# Nanobody design against a Faecalibacterium CAAX prenyl protease 2-like protein

The target is the CAAX prenyl protease 2/Lysostaphin resistance protein A-like domain-containing protein from Faecalibacterium.

Target sequence, possibly a single domain: MNKIEKGPAFWKAFGQAAALWAAVAVAGSLLLPGGSMTLPEEPEKMGWTVLRVCAVLPLGEELIFRGGVQRLLRPLGPGVALAGQAVLFAAAHGSAEAKIYAFAMGLVFGRAVEHTGRLWPGMGLHCLNNCIVLAGCLAERGLG

Starting nanobody, numbered sequentially along the chain: EVQLVESGGGLVQAGGSLRLSCVASGISLSGHVLAWYRQPPGNERDWVATIFRGRKIYADSVKGRFTVSRDNAKNTLYLQMNSLEPEDTATYYCWDLSRKIWGQGTLVTVSS

Predicted complex (target, then binder):
Amino acid sequence: MNKIEKGPAFWKAFGQAAALWAAVAVAGSLLLPGGSMTLPEEPEKMGWTVLRVCAVLPLGEELIFRGGVQRLLRPLGPGVALAGQAVLFAAAHGSAEAKIYAFAMGLVFGRAVEHTGRLWPGMGLHCLNNCIVLAGCLAERGLG
Amino acid sequence: EVQLVESGGGLVQAGGSLRLSCVASGISLSGHVLAWYRQPPGNERDWVATIFRGRKIYADSVKGRFTVSRDNAKNTLYLQMNSLEPEDTATYYCWDLSRKIWGQGTLVTVSS
């Protein structure tokens, strides 16, 4: 997949990815409120948790699924590559709600790669998504 | 009158299981942020788990062993505790963050 120049077409594709991401995130919060997360009890471990959830995991997942799986499947056509990596991304998640959400987000992030030729738009949105989820969990826990 | 009443505590051997219940009266738990806390003897109350809608958040010390759940029809919050260890010995309290009310607690003693 080739990069496109950062001009009107690139920013249109990035804007579409952000809009689709926001739509999936809102729909997920309304329709799929399930899932689980573990938070450290000790404050000194919180820094690693934030780094892991908000950066290490989403960046690693984008490299594996969008940089790896989607690229490897691309000779079969862009539709197969997009759907294949989204299915495998969903399969890596445990609960039915997490699989549905991951599949939808996998389509959003994979589409961003197809339309921009770059990993970083999806990486940015994925990191942001995880930061928002973590912040919500901390707010729910930290008020006790 | 509004109250939360915990039950299901008791004496259990290490490796055993217990299920705690917290029944609300005078309020509906639906849509509330609910949590379990525990107070080991001589110590402060520690957070154990939180549930909001279907989202469940656990302390590291109970990951994989405890499961929080709710039954809105029975207006009840549950804590399934498996693979219990002596360090789990504590009085367990349910907490309704949305109304800022505590239950009275149920004692869990885990013997070695």

All structures and binding effects here come from computation, not experiment.

## 1. A59P

The starting design is the first reference. Its Ala59, in CDR2, rests against the target's Glu41.

With proline there, computed binding goes up, and A59P is carried forward. Pro59 touches the same glutamate, while the binder's Asp60 loses its hold on target Leu39 and Pro40, and its Leu97 leaves target Leu143. These contacts do not explain the gain, though proline may help by restricting the backbone.

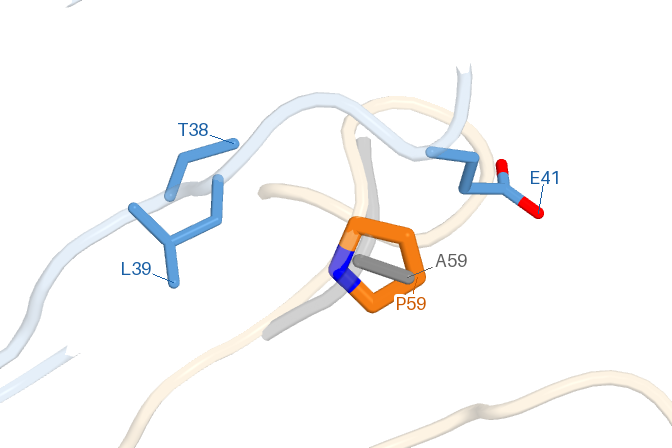
A59P beside target Thr38, Leu39 and Glu41, with the old side chain gray, the new one orange and the target's residues blue. In every panel, a dashed line is a polar contact in that particular model; a bond that most other predictions lack is treated as absent in the text.

## 2. R53A

Arg53, in the binder's CDR2, lies against the target's Pro33.

The alanine candidate ranks far worse and is dropped. It yields no reliable model of the complex. Arginine's long hydrocarbon stem can cover a proline ring, and a methyl group may be too short to do so.

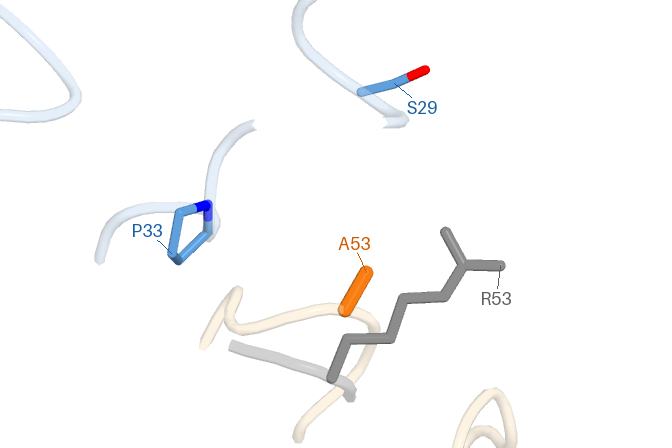
R53A with target Ser29 and Pro33.

## 3. I57V

The binder's Ile57, also in CDR2, makes hydrophobic contact with target Leu39 and Cys137. Valine is one carbon smaller.

This replacement is predicted to weaken binding greatly, so isoleucine stays. The candidate has no dependable placement on the target. In this reference, a small loss of bulk may be enough to loosen the fit.

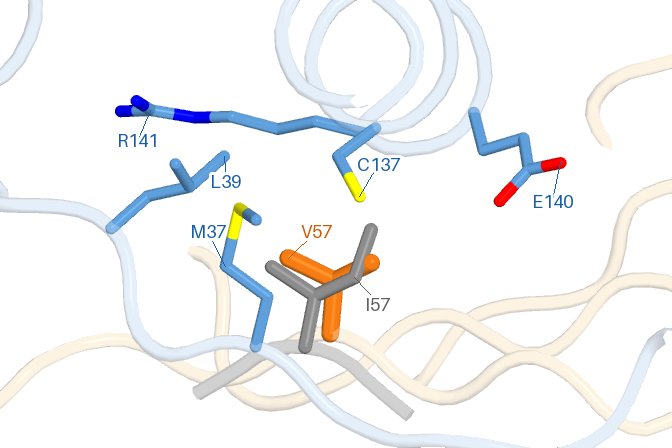
I57V among target Met37, Leu39, Cys137, Glu140 and Arg141.

## 4. T50S/K56P

Both replacements fall in CDR2. Thr50 touches the target's Glu140, and Lys56 forms backbone hydrogen bonds with the target's Gly35 and Met37.

Computed binding drops sharply, and neither change is kept. No trustworthy complex emerges. Proline lacks a backbone NH and could disrupt the pairing of the two chains, but its effect cannot be separated from that of the serine.

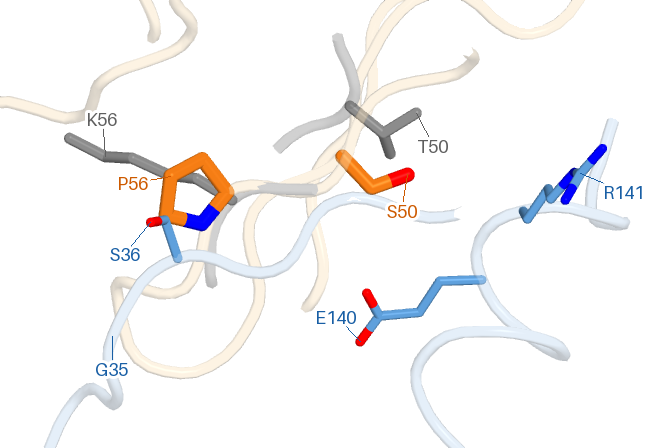
T50S/K56P with target Gly35, Ser36, Glu140 and Arg141.

## 5. R55G

Arg55, in CDR2, forms a salt bridge with target Glu140, leans on Cys137 and hydrogen-bonds backbone to backbone with Pro33.

Glycine ranks far below the reference and is rejected. The binding geometry becomes uncertain. A plausible reason is that the glutamate loses a polar partner and nothing takes its place.

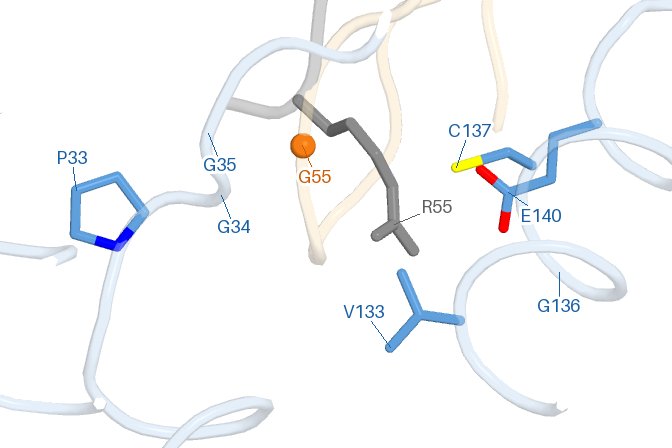
R55G near target Pro33, Cys137 and Glu140.

## 6. L97K

Leu97, in CDR3, only grazes the target's Glu140 and Gly142.

Lysine is predicted to strengthen binding, and the reference becomes A59P/L97K. The new side chain brushes the target from Ala139 to Gly142 without a firm contact. A positive charge near Glu140 may be more useful than a loosely placed hydrophobic group.

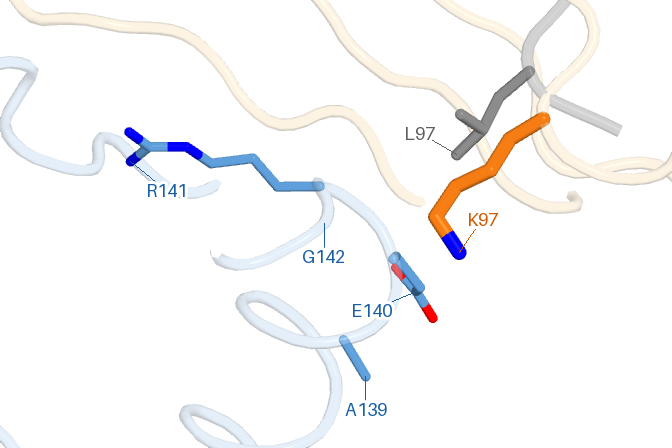
L97K beside target Ala139, Glu140, Arg141 and Gly142.

## 7. I57V

The valine replacement returns, now with Lys97 present. The binder's Ile57 still sits against target Leu39 and Cys137.

Computed binding goes down, and the reference is unchanged. This time the model retains a defined complex, with Val57 touching the same residues. The binder's Tyr37 also gains hydrogen bonds to the backbone of target Gly142 and Leu143. The contacts do not account for the decline, although valine may fill the space less well here.

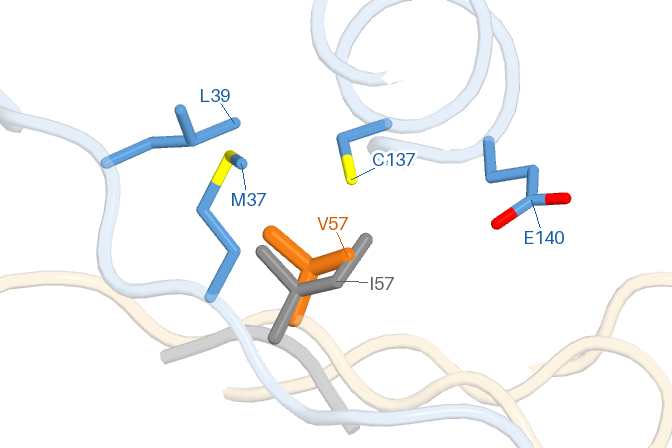
I57V with target Met37, Leu39, Cys137 and Glu140.

## 8. R55N

Asparagine, polar but neutral, replaces the binder's Arg55, which contacts target Pro33 and Cys137 and pairs with the charge of Glu140.

The candidate ranks much worse and is set aside. It cannot be placed on the target with confidence. The short amide probably cannot stand in for arginine's reach and charge.

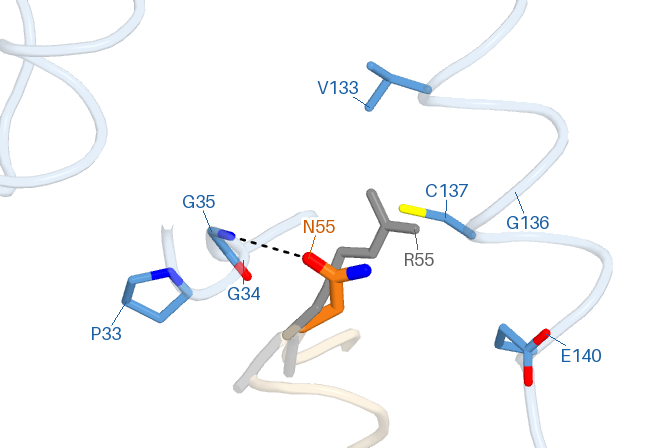
R55N near target Pro33, Cys137 and Glu140.

## 9. R55T

Threonine offers a small, branched side chain with a hydroxyl in place of the same arginine, the salt-bridge partner of target Glu140.

Predicted binding weakens greatly, and Arg55 remains. Again the complex is poorly defined. As with asparagine, a short polar group at this position seems unable to serve the glutamate.

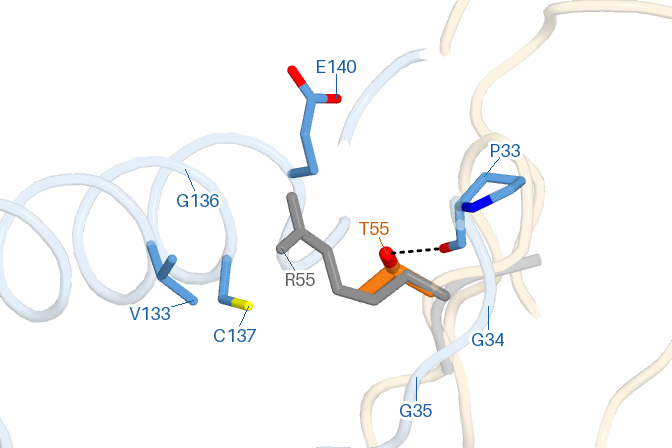
R55T with target Pro33, Cys137 and Glu140.

## 10. T50Y

The binder's Thr50, which lies against target Glu140, becomes a much larger tyrosine.

This candidate ranks worse and is not kept. Tyr50 contacts target Arg141 instead. The binder's Lys97 gains a hydrogen bond to the Glu140 backbone, but its Asp46 comes close to the target's Glu41. The ring may shift the binder enough to bring these negative charges together.

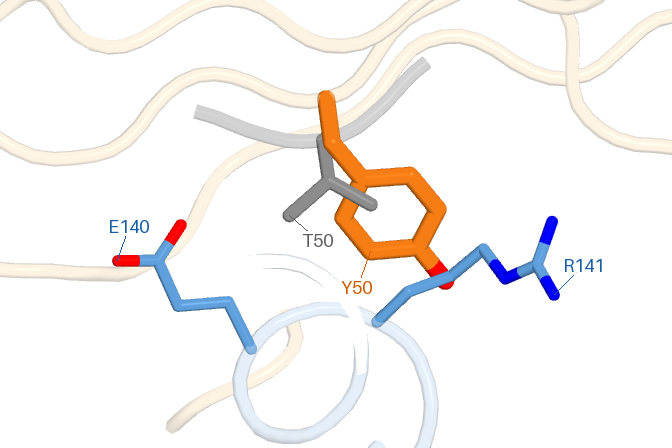
T50Y beside target Glu140 and Arg141.

## 11. R55Y

An aromatic ring replaces the binder's Arg55, which in the reference reaches target Pro33, Cys137 and Glu140.

Computed binding falls, though less than with asparagine or threonine, and the candidate is dropped. Tyr55 settles against target Gly34 and Val133. The binder's Thr50 now hydrogen-bonds to the Glu140 backbone, its Phe52 meets Gly136, and its Trp47 trades Leu39 for Gly142. The new contacts may partly offset the lost salt bridge.

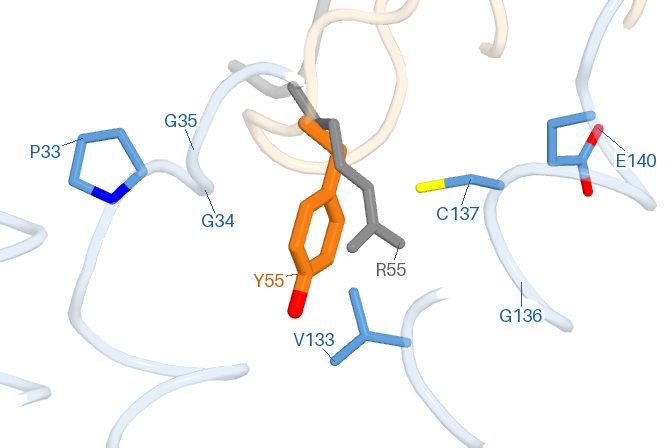
R55Y among target Pro33, Gly34, Val133, Cys137 and Glu140.

## 12. V33S/R55G

Both binder residues contact the target's Glu140: Val33, in CDR1, through a nonpolar side chain, and Arg55 through its salt bridge.

The pair ranks better and joins the reference. Ser33 hydrogen-bonds to Glu140, while Gly55 only skims target Gly34 and Gly35. The binder's Phe52 gains contact with target Cys137, and its Ile57 with Met37 and Arg141.

R55G alone ranked far worse in candidate 5, so context matters. Serine may give the glutamate a new polar partner and make the arginine dispensable. However, V33S is not tested alone, and the earlier candidate also lacked Lys97.

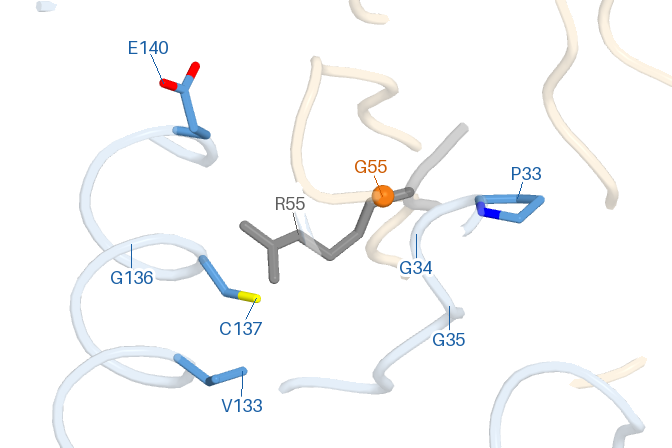
The R55G replacement near target Gly34, Gly35, Cys137 and Glu140.

## 13. K56T/K100L

The binder's Lys56 pairs through its backbone with target Gly35 and Met37 and rests on Ser36. Lys100, in CDR3, has only a glancing contact with target Leu143.

Together the replacements are predicted to weaken binding severely, and both are discarded. No reliable complex is found. Threonine can still make backbone hydrogen bonds, so branching or lost positive charge may matter, but neither replacement is isolated.

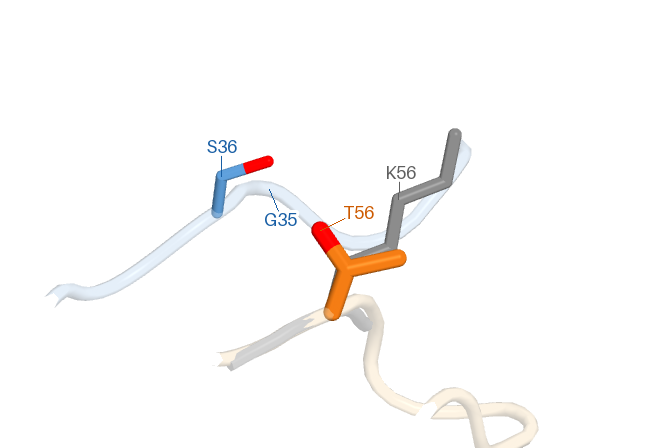
K56T overlaid on the reference's pose, with target Gly35 and Ser36.

## 14. I57D

The binder's Ile57 now nestles among target Met37, Leu39, Cys137 and Arg141. Aspartate introduces a negative charge there.

Computed binding goes far down, so the reference stands. The candidate has no well-defined binding mode. Burying a carboxylate among largely nonpolar groups, close to target Glu140, probably costs more than Arg141 could repay.

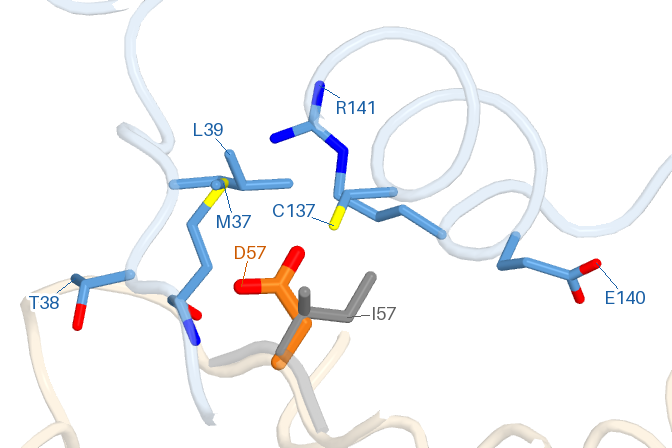
I57D overlaid on the reference's pose, among target Met37, Leu39, Cys137, Glu140 and Arg141.

## 15. P59E

The binder's Pro59, which rests on target Glu41, becomes a glutamate.

This ranks far worse, and proline is retained. The model cannot settle on a complex. Repulsion between the glutamates is a likely cause, perhaps compounded by losing proline's rigidity.

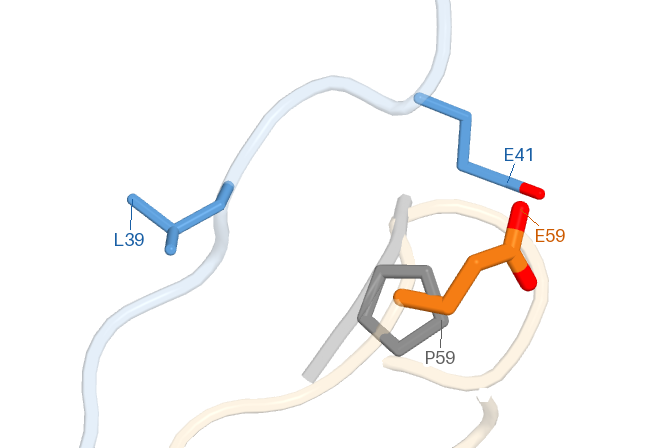
P59E overlaid on the reference's pose, beside target Leu39 and Glu41.

## 16. S33N

The binder's Ser33 hydrogen-bonds to target Glu140. Asparagine is also a hydrogen-bond donor, but larger.

Predicted binding weakens, and serine stays. Asn33 keeps the bond, and the binder's Lys97 gains a salt bridge to the same glutamate. Meanwhile, binder Tyr37 and Trp47 move onto target Gly142, Tyr37 and Trp95 leave target Leu143, and Trp47 leaves Leu39. The larger side chain may nudge the binder into a poorer fit, though the contacts alone are inconclusive.

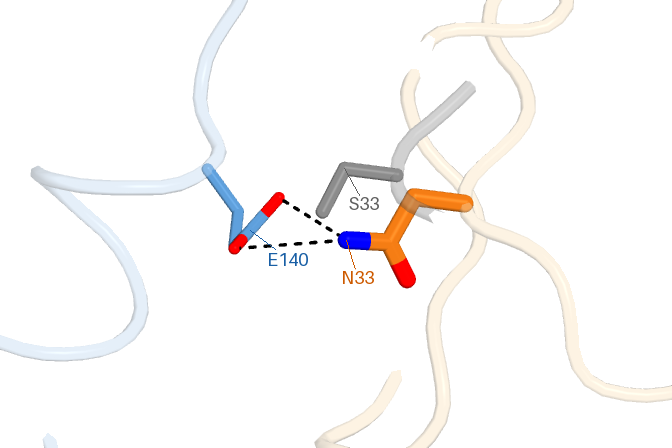
S33N with target Glu140.

## 17. H32R/I57V

His32, in CDR1, has no persistent contact with the target. The binder's Ile57 touches target Met37, Leu39, Cys137 and Arg141.

Computed binding goes up, and both replacements enter the reference. Arg32 likewise makes no lasting contact, while Val57 touches target Leu39, Cys137 and Glu140. The binder's Thr50 gains a hydrogen bond to the Glu140 backbone, Phe52 reaches Gly136, and Trp47 shifts from Leu39 to Gly142.

Binder Tyr37 and Trp95 leave target Leu143, as in candidate 16, so that loss does not decide the ranking. Valine alone ranked worse in two earlier references. It may suit the one containing Ser33 and Gly55, or Arg32 may help indirectly; the pair cannot distinguish these explanations.

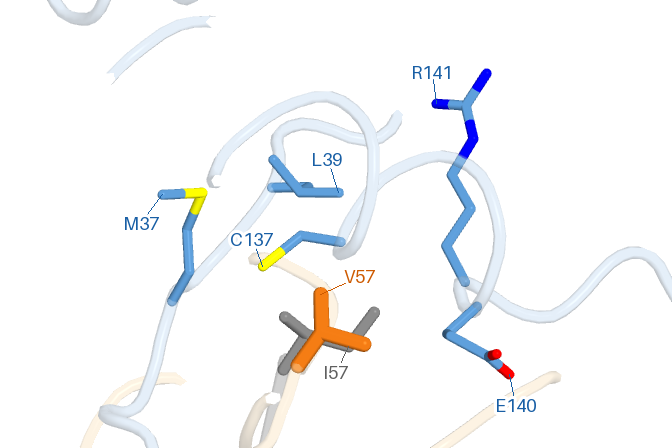
The I57V replacement among target Met37, Leu39, Cys137, Glu140 and Arg141.

## 18. K56I/P59A

The binder's Lys56 makes backbone hydrogen bonds to target Gly35 and Met37 and touches Ser36. Its Pro59 lies against target Glu41.

The candidate ranks far worse and is rejected. Yet Ile56 and Ala59 preserve these contacts, and binder Tyr58 and Asp60 add contacts with target Ser36 and Thr38, respectively. The contacts therefore leave the decline unexplained. Undoing the proline that helped in candidate 1 may contribute, as may losing the lysine.

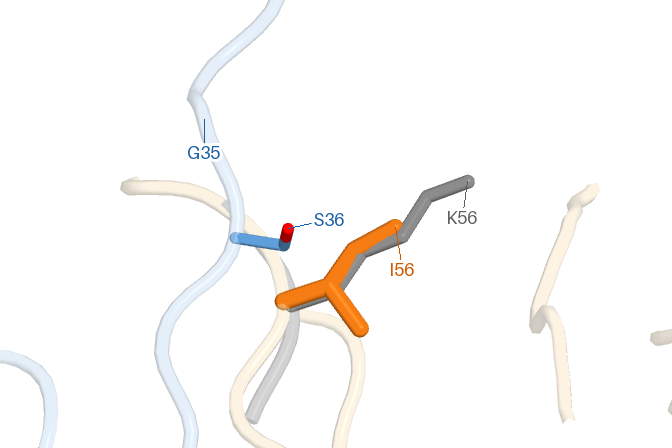
The K56I replacement beside target Gly35 and Ser36.

## The best design

Candidate 17 is the best overall, carrying H32R/V33S/R55G/I57V/A59P/L97K. It ranks far better than the starting design, and its predicted interface is moderately confident.

Final sequence: EVQLVESGGGLVQAGGSLRLSCVASGISLSGRSLAWYRQPPGNERDWVATIFRGGKVYPDSVKGRFTVSRDNAKNTLYLQMNSLEPEDTATYYCWDKSRKIWGQGTLVTVSS

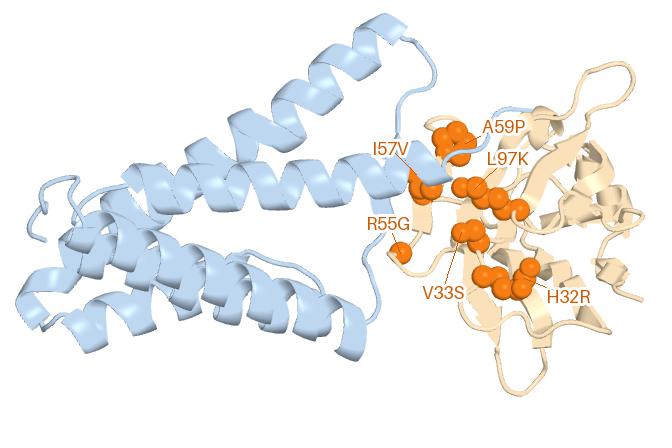
The whole final complex, with the target pale blue, the binder pale orange and the side chains that differ from the start as orange spheres.

## What the predictions favor for this target

The predictions favor a binder that pairs its backbone with the target's strand at Ser36 to Leu39 and the adjoining Gly35. Binder Lys56, Tyr58 and Asp60 supply these hydrogen bonds. Lysine is the safest choice at 56: every candidate replacing it ranks far worse, although each also carries another change.

Target Glu140, in a helix, favors polar and positive partners. Binder Arg55 provides a salt bridge at the start. In the best design, Ser33 donates a hydrogen bond, Lys97 forms the salt bridge and Thr50 bonds to the glutamate's backbone. Small side chains do better at 33 and 50, where serine outranks asparagine and threonine outranks tyrosine.

Against target Leu39 and Cys137, binder position 57 calls for a branched hydrophobic residue, isoleucine or valine depending on the rest of the design. Aromatic residues cover the nearby surface, with binder Phe52 on the helix and Trp47 on target Arg141 and Gly142. Beside target Glu41, proline is favored at binder position 59, and Ser61 adds hydrogen bonding.

The predictions argue against acidic residues at binder positions 57 and 59, against trimming Arg53 to alanine, and against removing Arg55 on its own. They also show that a replacement disfavored in one design can be part of an improvement in another.